# Antibody Fv against ZapA: side-chain changes over a mixed greasy and charged helical site

The target is ZapA, a cell division protein from an Acidobacteriota bacterium. The binder is an antibody Fv, with a heavy chain (prefix H:) and a light chain (prefix L:). Residues without a prefix belong to the target, and numbering runs sequentially along each chain shown. Both the structures and the binding outcomes here are computed from modelled complexes, not measured.

Target sequence: MDNHSHAVNVKIYNHSYSIRANDGNAERAQRLADLVDQRMREIAVGALTSDTLKIAILAALHIADELDKANSRYDELNQQIASKSSELAEMLDQAIKTAK

Starting design: VH: QVQLVQSGAEVKKPGSSVKVSCKASGYTFSSYFIHWVRQAPGQGLEWMGWILPLLDVPQYNEKFKGRVTITADKSTSTAYMELSSLRSEDTAVYYCARGFTTFDYWGQGTTVTVSS VL: DIQMTQSPSSLSASVGDRVTITCKASQNIKGNLAWYQQKPGKAPKSLISSASILQSGVPSRFSGSGSGTDFTLTISSLQPEDFATYFCQQDRKYPFTFGQGTKVEIK

Predicted complex (target, then binder):
Amino acid sequence: MDNHSHAVNVKIYNHSYSIRANDGNAERAQRLADLVDQRMREIAVGALTSDTLKIAILAALHIADELDKANSRYDELNQQIASKSSELAEMLDQAIKTAK
Amino acid sequence: QVQLVQSGAEVKKPGSSVKVSCKASGYTFSSYFIHWVRQAPGQGLEWMGWILPLLDVPQYNEKFKGRVTITADKSTSTAYMELSSLRSEDTAVYYCARGFTTFDYWGQGTTVTVSS
Amino acid sequence: DIQMTQSPSSLSASVGDRVTITCKASQNIKGNLAWYQQKPGKAPKSLISSASILQSGVPSRFSGSGSGTDFTLTISSLQPEDFATYFCQQDRKYPFTFGQGTKVEIK
């Protein structure tokens, strides 16, 4: 059957899937699939189960944890930037007053 | 009020097994990973493995795979760690700990002494 | 396995001192590092997760920094209750591993 859609073939935990990709997104889709595959294989190394659904759930939990950690680090960095900006503004204001 | 209460100290002979319990309270037991971490006298910490009770799936540090069994009983909110074929170098304090990848609550520890 | 190396192994300090403990990973662990405090005969206590996120109830004199392979725990003004052993832990890759510990003693 001819398929006129632009499809990306990815392999996740020994299974192949066809995922439709818009222009410029094929490389990204492959990279995300590789991330999921890698996490599932890392979980599977030490786990005593062949249940692929359980392995996928555990992999999803670890990916979600890393996302949450990244968001938390982002929020802390934003707070530090805001604090340093205020400190710099105060230092500059004081320097201007002294130069007069 | 998250609590992890472990079973009492044990003295074991080489070649035997030990099973340590960890009773959880103050949270939804099935939804959190329980880890087992041990500490030999005067030494650092060593991660042994975890279980997610909801899925009943354990994962083990390869160092202990084949000798360690981690289980959970959701009806009693209790996790267990059994270490078999004990050796003198297995003498340690064994901790259970709650957390996903880092450990926010710890049990009080269970001293296991392996001696002839 | 990812090896975690702490420096120094022990240190002596006075109340009020600024104390710095370092932890080095054998490979890139991004920000996946936690710090624990342990007093003799007690279970470890969580201080910091994700390299820099202070845990609930931990005094603000504790701070963490770093990413990649090099990480630092800082106590800005050491208090009597801070004399303990401190451990780092990586949570990037199984098996999770700990540094060998840094004992902070009163001078």
């Amino acid at each position: 059957m001819d398929n006129h859609s632009h499809a990306v073939n990815v392999k996740i935990y020994n299974h192949s899937y066809s995922i439709r990709a818009n222009d410029g997104n094929a490389e990204r889709a492959q990279r995300l699939a590789d991330l999921v595959d890698q996490r599932m294989r890392e979980i599977a190394v030490g786990a005593l189960t062949s249940d692929t659904l359980k392995i996928a759930i555990l992999a999803a939990l670890h990916i979600a944890d890393e996302l949450d950690k990244a968001n938390s680090r982002y929020d802390e960095l934003n707070q530090q930037i805001a604090s340093k900006s205020s400190e710099l503004a105060e230092m500059l204001d004081q320097a201007i007053k002294t130069a007069k | 009020q998250v609590q992890l209460v472990q079973s009492g100290a044990e003295v074991k002979k080489p070649g035997s097994s030990v099973k340590v319990s960890c009773k959880a309270s103050g949270y939804t037991f099935s939804s959190y990973f329980i880890h087992w971490v041990r500490q030999a006298p005067g030494q650092g910490l060593e991660w042994m493995g975890w279980i997610l009770p909801l899925l009943d799936v354990p994962q083990y540090n390869e160092k202990f795979k084949g000798r360690v069994t981690i289980t959970a009983d959701k009806s009693t909110s209790t996790a267990y760690m059994e270490l078999s074929s004990l050796r003198s170098e297995d003498t340690a304090v064994y901790y259970c700990a709650r957390g996903f990848t880092t450990f926010d609550y710890w049990g009080q520890g269970t001293t296991v002494t392996v001696s002839s | 396995d990812i090896q975690m190396t702490q420096s120094p192994s022990s240190l002596s300090a006075s109340v009020g001192d600024r104390v710095t403990i370092t932890c080095k990973a054998s490979q890139n662990i991004k920000g996946n590092l936690a710090w624990y405090q342990q007093k003799p005969g007690k279970a470890p206590k969580s201080l910091i997760s994700s390299a820099s996120i202070l845990q609930s109830g931990v005094p603000s004199r504790f701070s963490g920094s770093g990413s990649g392979t090099d990480f630092t725990l800082t106590i800005s003004s050491l208090q009597p209750e801070d004399f303990a052993t401190y451990f780092c832990q990586q949570d990037r890759k199984y098996p999770f591993t700990f540094g060998q510990g840094t004992k902070v003693e009163i001078k």

The site poses two chemical problems side by side. Ile57, Leu58 and Leu61 form a greasy patch that calls for nonpolar contact, and the loop from Val45 to Thr49 offers backbone groups for hydrogen bonds. Close by, Arg39, Glu66, Lys69, Asp65, Arg73 and Glu76 mix both signs of charge, so a charged side chain can meet a partner or a rival. In the starting model the heavy chain covers the greasy patch and the loop, while the light chain faces the charged helix.

## H:Leu55 to Ile

The change is H:Leu55 to Ile, in CDR-H2. The modelled interaction gets weaker, so the starting design stays the reference. H:Leu55 lies against Ile57 and Leu58, and its backbone hydrogen-bonds to Lys54. The model does not place Ile55 reliably, so its contacts cannot explain the result. Ile is as greasy as Leu but branches closer to the backbone, and that difference in shape may matter.

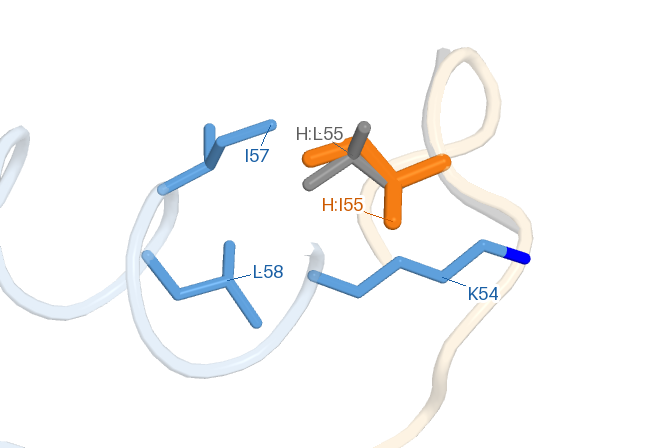
H:Leu55 to Ile, with the old side chain in gray, the new one in orange and target residues Lys54, Ile57 and Leu58 in blue. Throughout, dashed lines are the polar contacts of just the one model drawn; the text goes by what most predictions agree on, which may be fewer bonds.

## L:Ser50 to Asn

The change is L:Ser50 to Asn, in CDR-L2. The modelled interaction gets stronger, and this design becomes the reference. L:Ser50 only grazes Lys69 and Arg73. The Asn side chain hydrogen-bonds to the backbone of Lys69 and to Arg73, and also lies against Lys69. The likely reason is that the longer, polar amide reaches partners that the short Ser cannot.

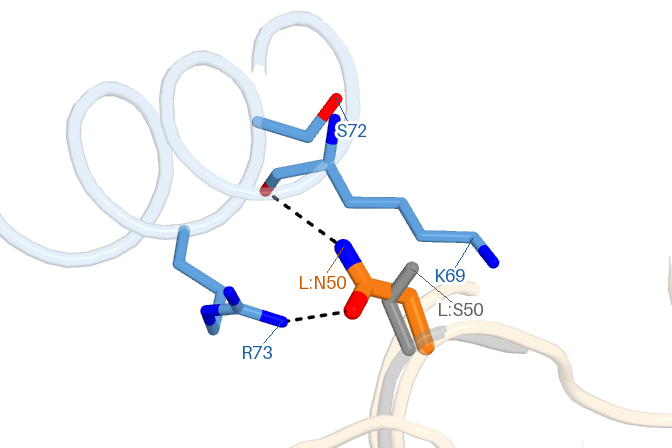
L:Ser50 to Asn, shown with target residues Lys69, Ser72 and Arg73.

## H:Thr101 to Ser with L:Asn50 to Ser

Two changes come together: H:Thr101 to Ser in CDR-H3, and L:Asn50 back to Ser in CDR-L2. The modelled interaction gets weaker, and the reference stands. H:Ser101 keeps the hydrogen bond that Thr makes to Lys69. L:Ser50 gives up both Asn hydrogen bonds and returns to slight contact. Since the Ser-to-Asn change strengthens the prediction by itself, losing Asn probably accounts for much of this drop, though a cost from H:Ser101 is not excluded.

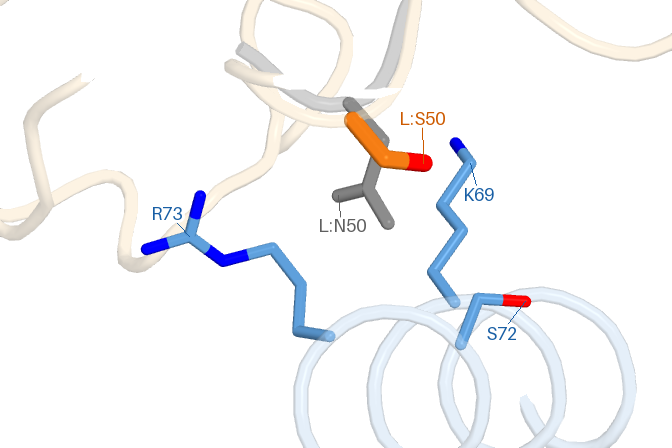
L:Asn50 to Ser, shown with target residues Lys69, Ser72 and Arg73.

## L:Asn32 to Asp with L:Arg92 to Lys

The pair is L:Asn32 to Asp in CDR-L1 and L:Arg92 to Lys in CDR-L3. The modelled interaction gets weaker, and the reference is kept. L:Asn32 hydrogen-bonds to Glu66; Asp32 instead forms a salt bridge with Lys69. L:Arg92 has a salt bridge with Glu66 despite the like charge of Arg39 nearby, and Lys92 holds no lasting contact. L:Asn50 also loses its bond to Arg73. Perhaps the new salt bridge does not repay these losses, but the two changes cannot be separated.

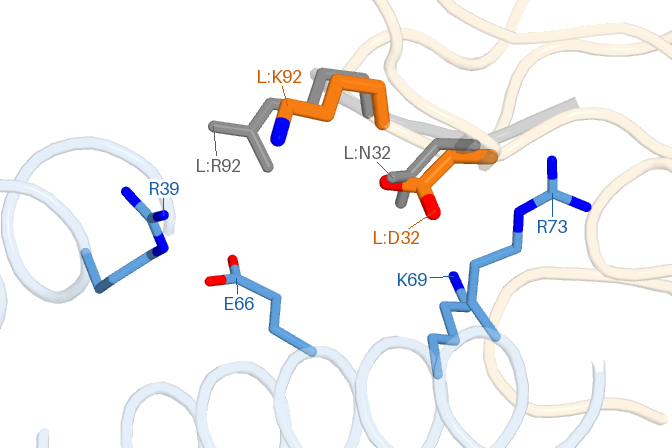
L:Asn32 to Asp and L:Arg92 to Lys, shown with target residues Arg39, Glu66, Lys69 and Arg73.

## L:Asn32 to Ser with L:Ile53 to Asn

Here L:Asn32 becomes Ser in CDR-L1 and L:Ile53 becomes Asn in CDR-L2. The modelled interaction gets weaker, and the design is not carried forward. L:Ser32 loses the hydrogen bond to Glu66 and touches Lys69 only lightly. L:Ile53 has just a faint contact with Glu76, which Asn53 does not hold. The shorter Ser probably cannot reach Glu66, and that is the larger visible loss.

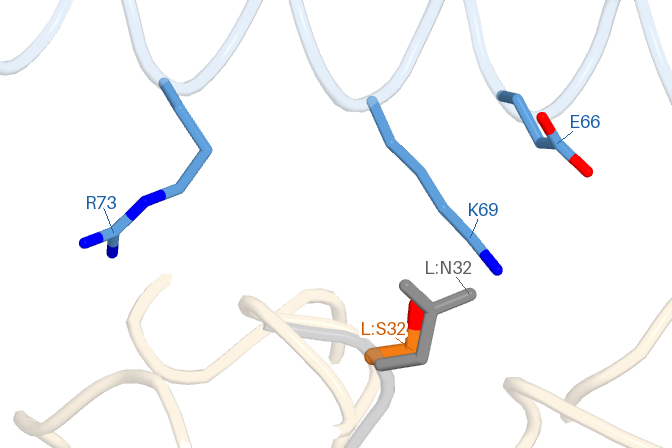
L:Asn32 to Ser, shown with target residues Glu66, Lys69 and Arg73.

## H:Leu52 to Ile with L:Arg92 to Pro

The changes are H:Leu52 to Ile in CDR-H2 and L:Arg92 to Pro in CDR-L3. The modelled interaction gets much weaker, and the reference stays put. H:Leu52 has light contact with Leu58 and Leu61, and Ile52 keeps only the former. L:Pro92 has no charge with which to replace Arg's salt bridge to Glu66. Elsewhere, H:Pro58 loses its backbone hydrogen bond with Leu48, and H:Gln59 loses contact with Ala47. The missing charge is a plausible part of the large drop, not a proven one.

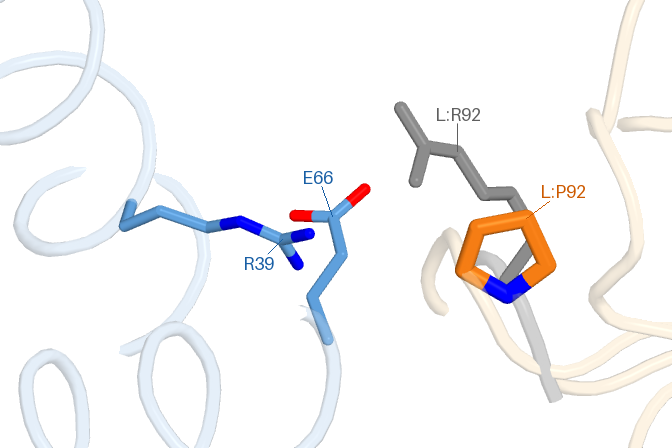
L:Arg92 to Pro, shown with target residues Arg39 and Glu66.

## H:Phe100 to Trp with L:Arg92 to His

This design changes H:Phe100 to Trp in CDR-H3 and L:Arg92 to His in CDR-L3. The modelled interaction gets weaker, and the reference does not move. H:Phe100 lies against Leu61, His62 and Asp65; the bulkier Trp keeps Leu61 and Asp65 but not His62. H:Phe33 gains His62 and H:Leu52 gains Leu58, yet H:Pro58 loses its backbone bond with Leu48. L:His92 makes no steady contact, so the salt bridge to Glu66 goes again. That loss may outweigh the greasy gains.

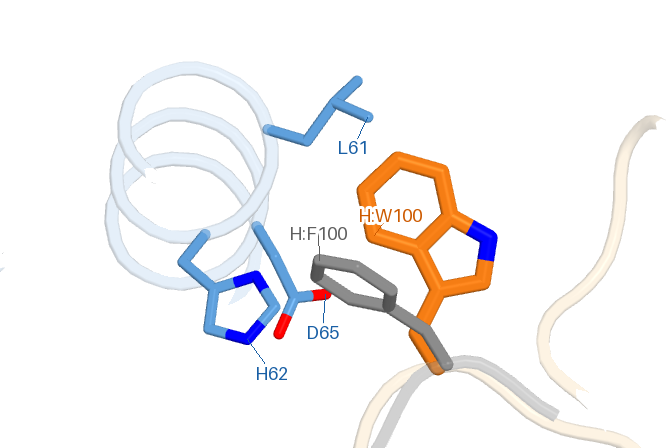
H:Phe100 to Trp, shown with target residues Leu61, His62 and Asp65.

## L:Asn50 to Gln with L:Asp91 to Gln

The two changes are L:Asn50 to Gln in CDR-L2 and L:Asp91 to Gln in CDR-L3. The modelled interaction gets weaker, and the reference is retained. L:Gln50 still lies against Lys69 but makes neither of Asn's hydrogen bonds. L:Asp91 has a salt bridge with Lys69, with the like charge of Asp65 close by; neutral Gln91 leaves only slight contact. H:Leu52 gains contact with Leu58. Losing a negative charge beside Lys69 probably costs something, but its share is unknown.

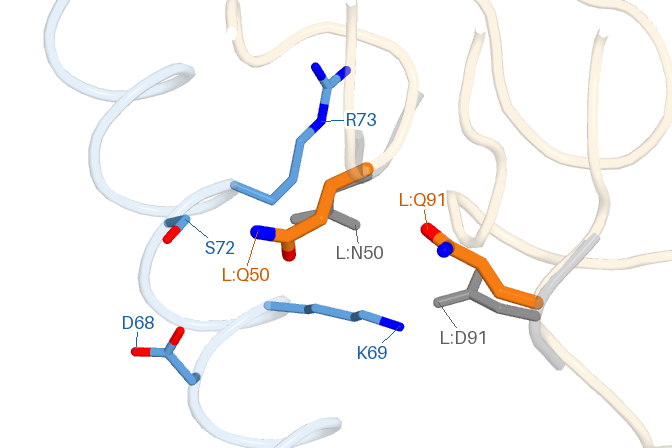
L:Asn50 to Gln and L:Asp91 to Gln, shown with target residues Asp68, Lys69, Ser72 and Arg73.

## H:Phe33 to Ala with L:Asn50 to Arg

H:Phe33 in CDR-H1 becomes Ala, and L:Asn50 in CDR-L2 becomes Arg. The modelled interaction gets much weaker, and the reference is unchanged. H:Phe33 covers Leu58, while L:Asn50 bonds to Lys69 and Arg73. Neither replacement is placed reliably, so the new contacts cannot be read. Still, Ala offers far less greasy surface, and Arg brings positive charge towards two positive residues; either could contribute.

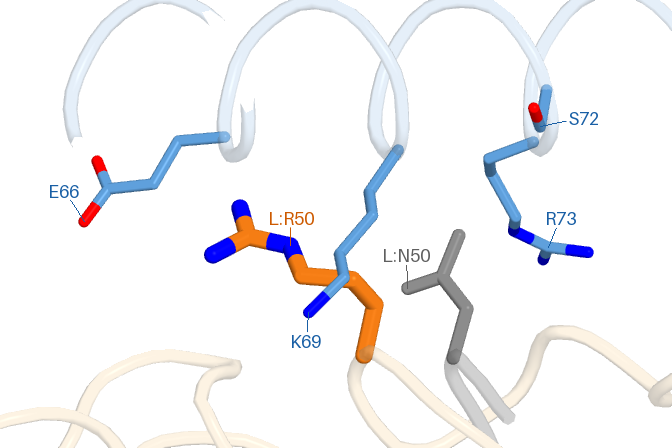
L:Asn50 to Arg, shown with target residues Glu66, Lys69, Ser72 and Arg73.

## H:Leu52 to Tyr with H:Phe100 to Met

The pair is H:Leu52 to Tyr in CDR-H2 and H:Phe100 to Met in CDR-H3. The modelled interaction gets stronger, and this design becomes the reference. H:Tyr52 lies firmly against Leu58 and Leu61, where Leu52 made slight contact. H:Met100 keeps Phe's contacts with Leu61, His62 and Asp65. H:Phe33 also reaches His62, and L:Asn50 settles against Arg73. The broad aromatic ring of Tyr plausibly covers more of the greasy patch, but the pair is not separated.

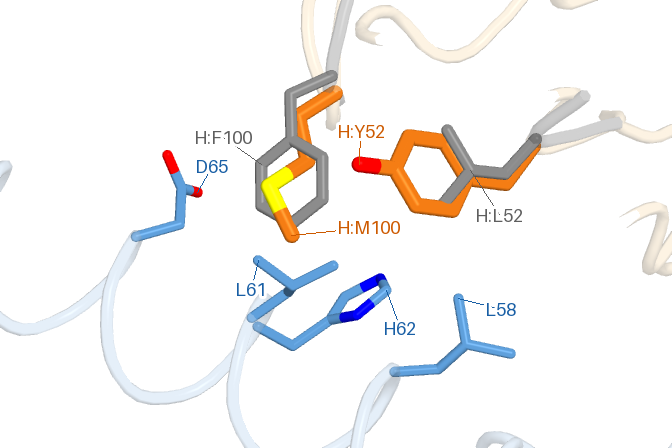
H:Leu52 to Tyr and H:Phe100 to Met, shown with target residues Leu58, Leu61, His62 and Asp65.

## H:Met100 to Leu with L:Ile53 to Asp

H:Met100 becomes Leu in CDR-H3, and L:Ile53 becomes Asp in CDR-L2. The modelled interaction is essentially unchanged, and the reference is kept. H:Leu100 retains His62 and Asp65 but loses Leu61. L:Ile53 rests against Glu76, whereas Asp53 hydrogen-bonds to Ser72. The small loss and the new bond may offset each other, or neither may matter much.

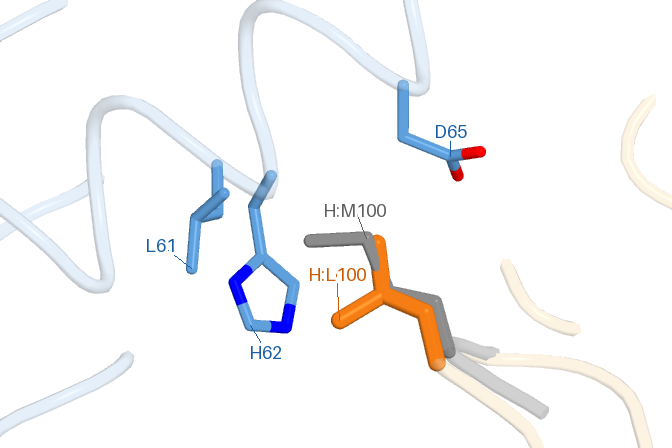
H:Met100 to Leu, shown with target residues Leu61, His62 and Asp65.

## H:Tyr52 to Asn with L:Tyr94 to Ile

The changes are H:Tyr52 to Asn in CDR-H2 and L:Tyr94 to Ile in CDR-L3. The modelled interaction gets much weaker, and the reference remains. H:Asn52 keeps only a trace of contact with Leu61. L:Tyr94 hydrogen-bonds to His62 and lies against it; Ile94 does neither steadily. H:Phe33 loses His62, H:Trp50 loses Leu58, and H:Pro58 loses its backbone bond with Leu48. Swapping an aromatic ring for a small polar group over Leu58 and Leu61 is a likely contributor.

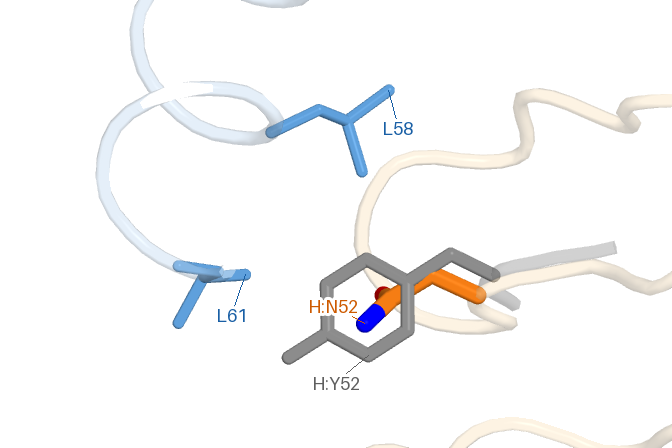
H:Tyr52 to Asn, shown with target residues Leu58 and Leu61.

## L:Ser52 to Gly

The change is L:Ser52 to Gly, in CDR-L2. The modelled interaction stays about the same, so the reference is not replaced. L:Ser52 hydrogen-bonds to Glu76, and Gly, with no side chain to do so, leaves only a light touch. As this change stands alone, that hydrogen bond appears to add little to the prediction.

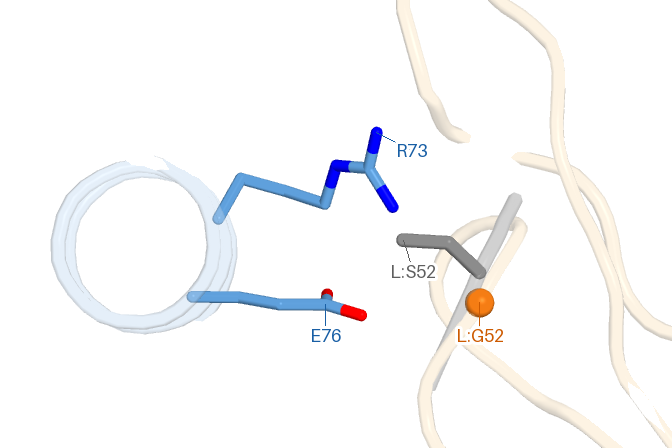
L:Ser52 to Gly, shown with target residues Arg73 and Glu76.

## H:Gln59 to Lys with L:Ser52 to Phe

H:Gln59 in CDR-H2 becomes Lys, and L:Ser52 in CDR-L2 becomes Phe. The modelled interaction gets stronger, and this design becomes the reference. H:Lys59 keeps the side-chain hydrogen bonds to the backbone of Glu42, Ile43 and Val45 and the contact with Ala47, but gives up Gly46. L:Phe52 trades the bond to Glu76 for broad contact with Ser72, Arg73 and Glu76. The added surface of Phe is the clearest gain, though Lys may also help.

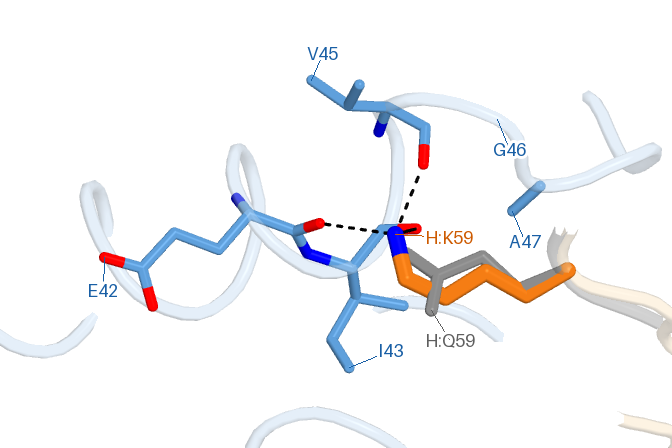
H:Gln59 to Lys, shown with target residues Glu42, Ile43, Val45, Gly46 and Ala47.

## H:Leu55 to Tyr with H:Pro58 to Asp

Both changes fall in CDR-H2: H:Leu55 to Tyr and H:Pro58 to Asp. The modelled interaction gets weaker, and the reference holds. H:Tyr55 keeps the backbone bond to Lys54 and the contacts with Ile57 and Leu58, and adds contact with Lys54. H:Asp58 still touches Leu48 but loses the backbone hydrogen bond. H:Trp50 gains Ile43, while H:Tyr52 loses Leu61 and H:Lys59 loses Ala47. These losses around the loop and greasy patch may explain the drop.

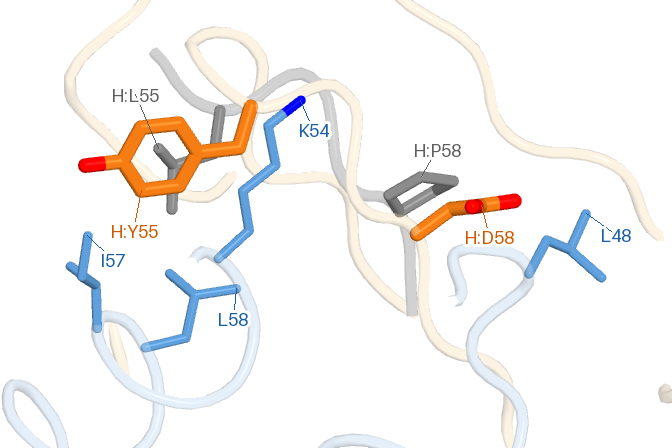
H:Leu55 to Tyr and H:Pro58 to Asp, shown with target residues Leu48, Lys54, Ile57 and Leu58.

## H:Pro58 to Arg with L:Asn50 to His

The pair is H:Pro58 to Arg in CDR-H2 and L:Asn50 to His in CDR-L2. The modelled interaction gets weaker, and the reference is unchanged. H:Arg58 keeps the backbone bond with Leu48 but not the side-chain contact, which H:Tyr60 picks up. L:His50 stays against Lys69 but loses both hydrogen bonds. L:Arg92 loses its salt bridge with Glu66, L:Asp91 comes close to that same negative residue, and H:Lys59 leaves Ala47. The lost polar contacts probably matter, but no single change can be blamed.

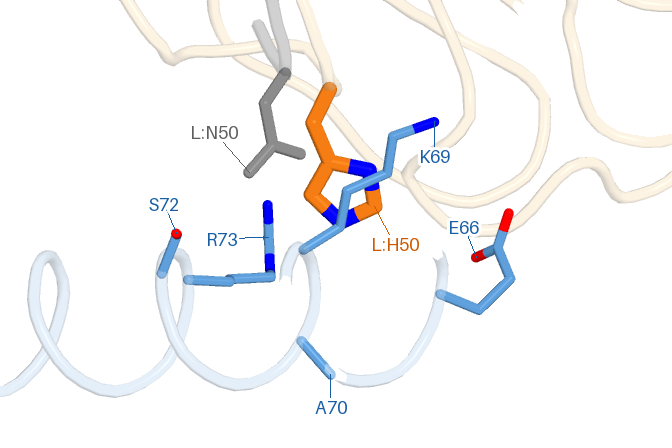
L:Asn50 to His, shown with target residues Glu66, Lys69, Ala70, Ser72 and Arg73.

## The overall best design

The best prediction belongs to the design that introduces H:Lys59 and L:Phe52, built on L:Asn50, H:Tyr52 and H:Met100. Its modelled interaction is much stronger than the start's, and its predicted interface carries moderate confidence.

Final design: VH: QVQLVQSGAEVKKPGSSVKVSCKASGYTFSSYFIHWVRQAPGQGLEWMGWIYPLLDVPKYNEKFKGRVTITADKSTSTAYMELSSLRSEDTAVYYCARGMTTFDYWGQGTTVTVSS VL: DIQMTQSPSSLSASVGDRVTITCKASQNIKGNLAWYQQKPGKAPKSLISNAFILQSGVPSRFSGSGSGTDFTLTISSLQPEDFATYFCQQDRKYPFTFGQGTKVEIK

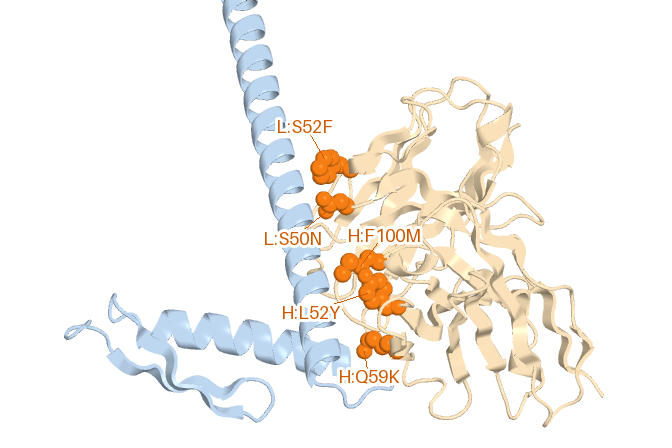
The whole final complex, with the target in pale blue, the binder in pale orange and the side chains that differ from the start as orange spheres.

## What this target wants from a binder

Over Leu58 and Leu61, the predictions favor broad nonpolar or aromatic side chains: H:Phe33, H:Tyr52 and H:Leu55. Ile is weaker than Leu at H:55 when tested alone; small or polar replacements at H:33 and H:52 appear only in pairs that do much worse. H:100 seems to accept Met or Leu, while Trp falls in a weaker pair.

At the loop, H:Pro58 is worth keeping, since its Asp and Arg versions both sit in weaker pairs. H:59 needs a side chain that bonds to the loop backbone, and whether Lys improves on Gln is unresolved.

Against the charged helix, L:Asn50 has the firmest support: it beats Ser alone, and Gln, Arg and His all occur in weaker pairs. The predictions also favor keeping L:Asn32 and L:Arg92 near Glu66, L:Asp91 near Lys69 and L:Tyr94 on His62, though every test of these came with another change. At L:52, Ser and Gly are equivalent, and Phe appears in a stronger pair.

The things to avoid are losing greasy cover over the patch, giving up the charge partners of Glu66 and Lys69, and, more tentatively, adding positive charge beside Lys69 and Arg73.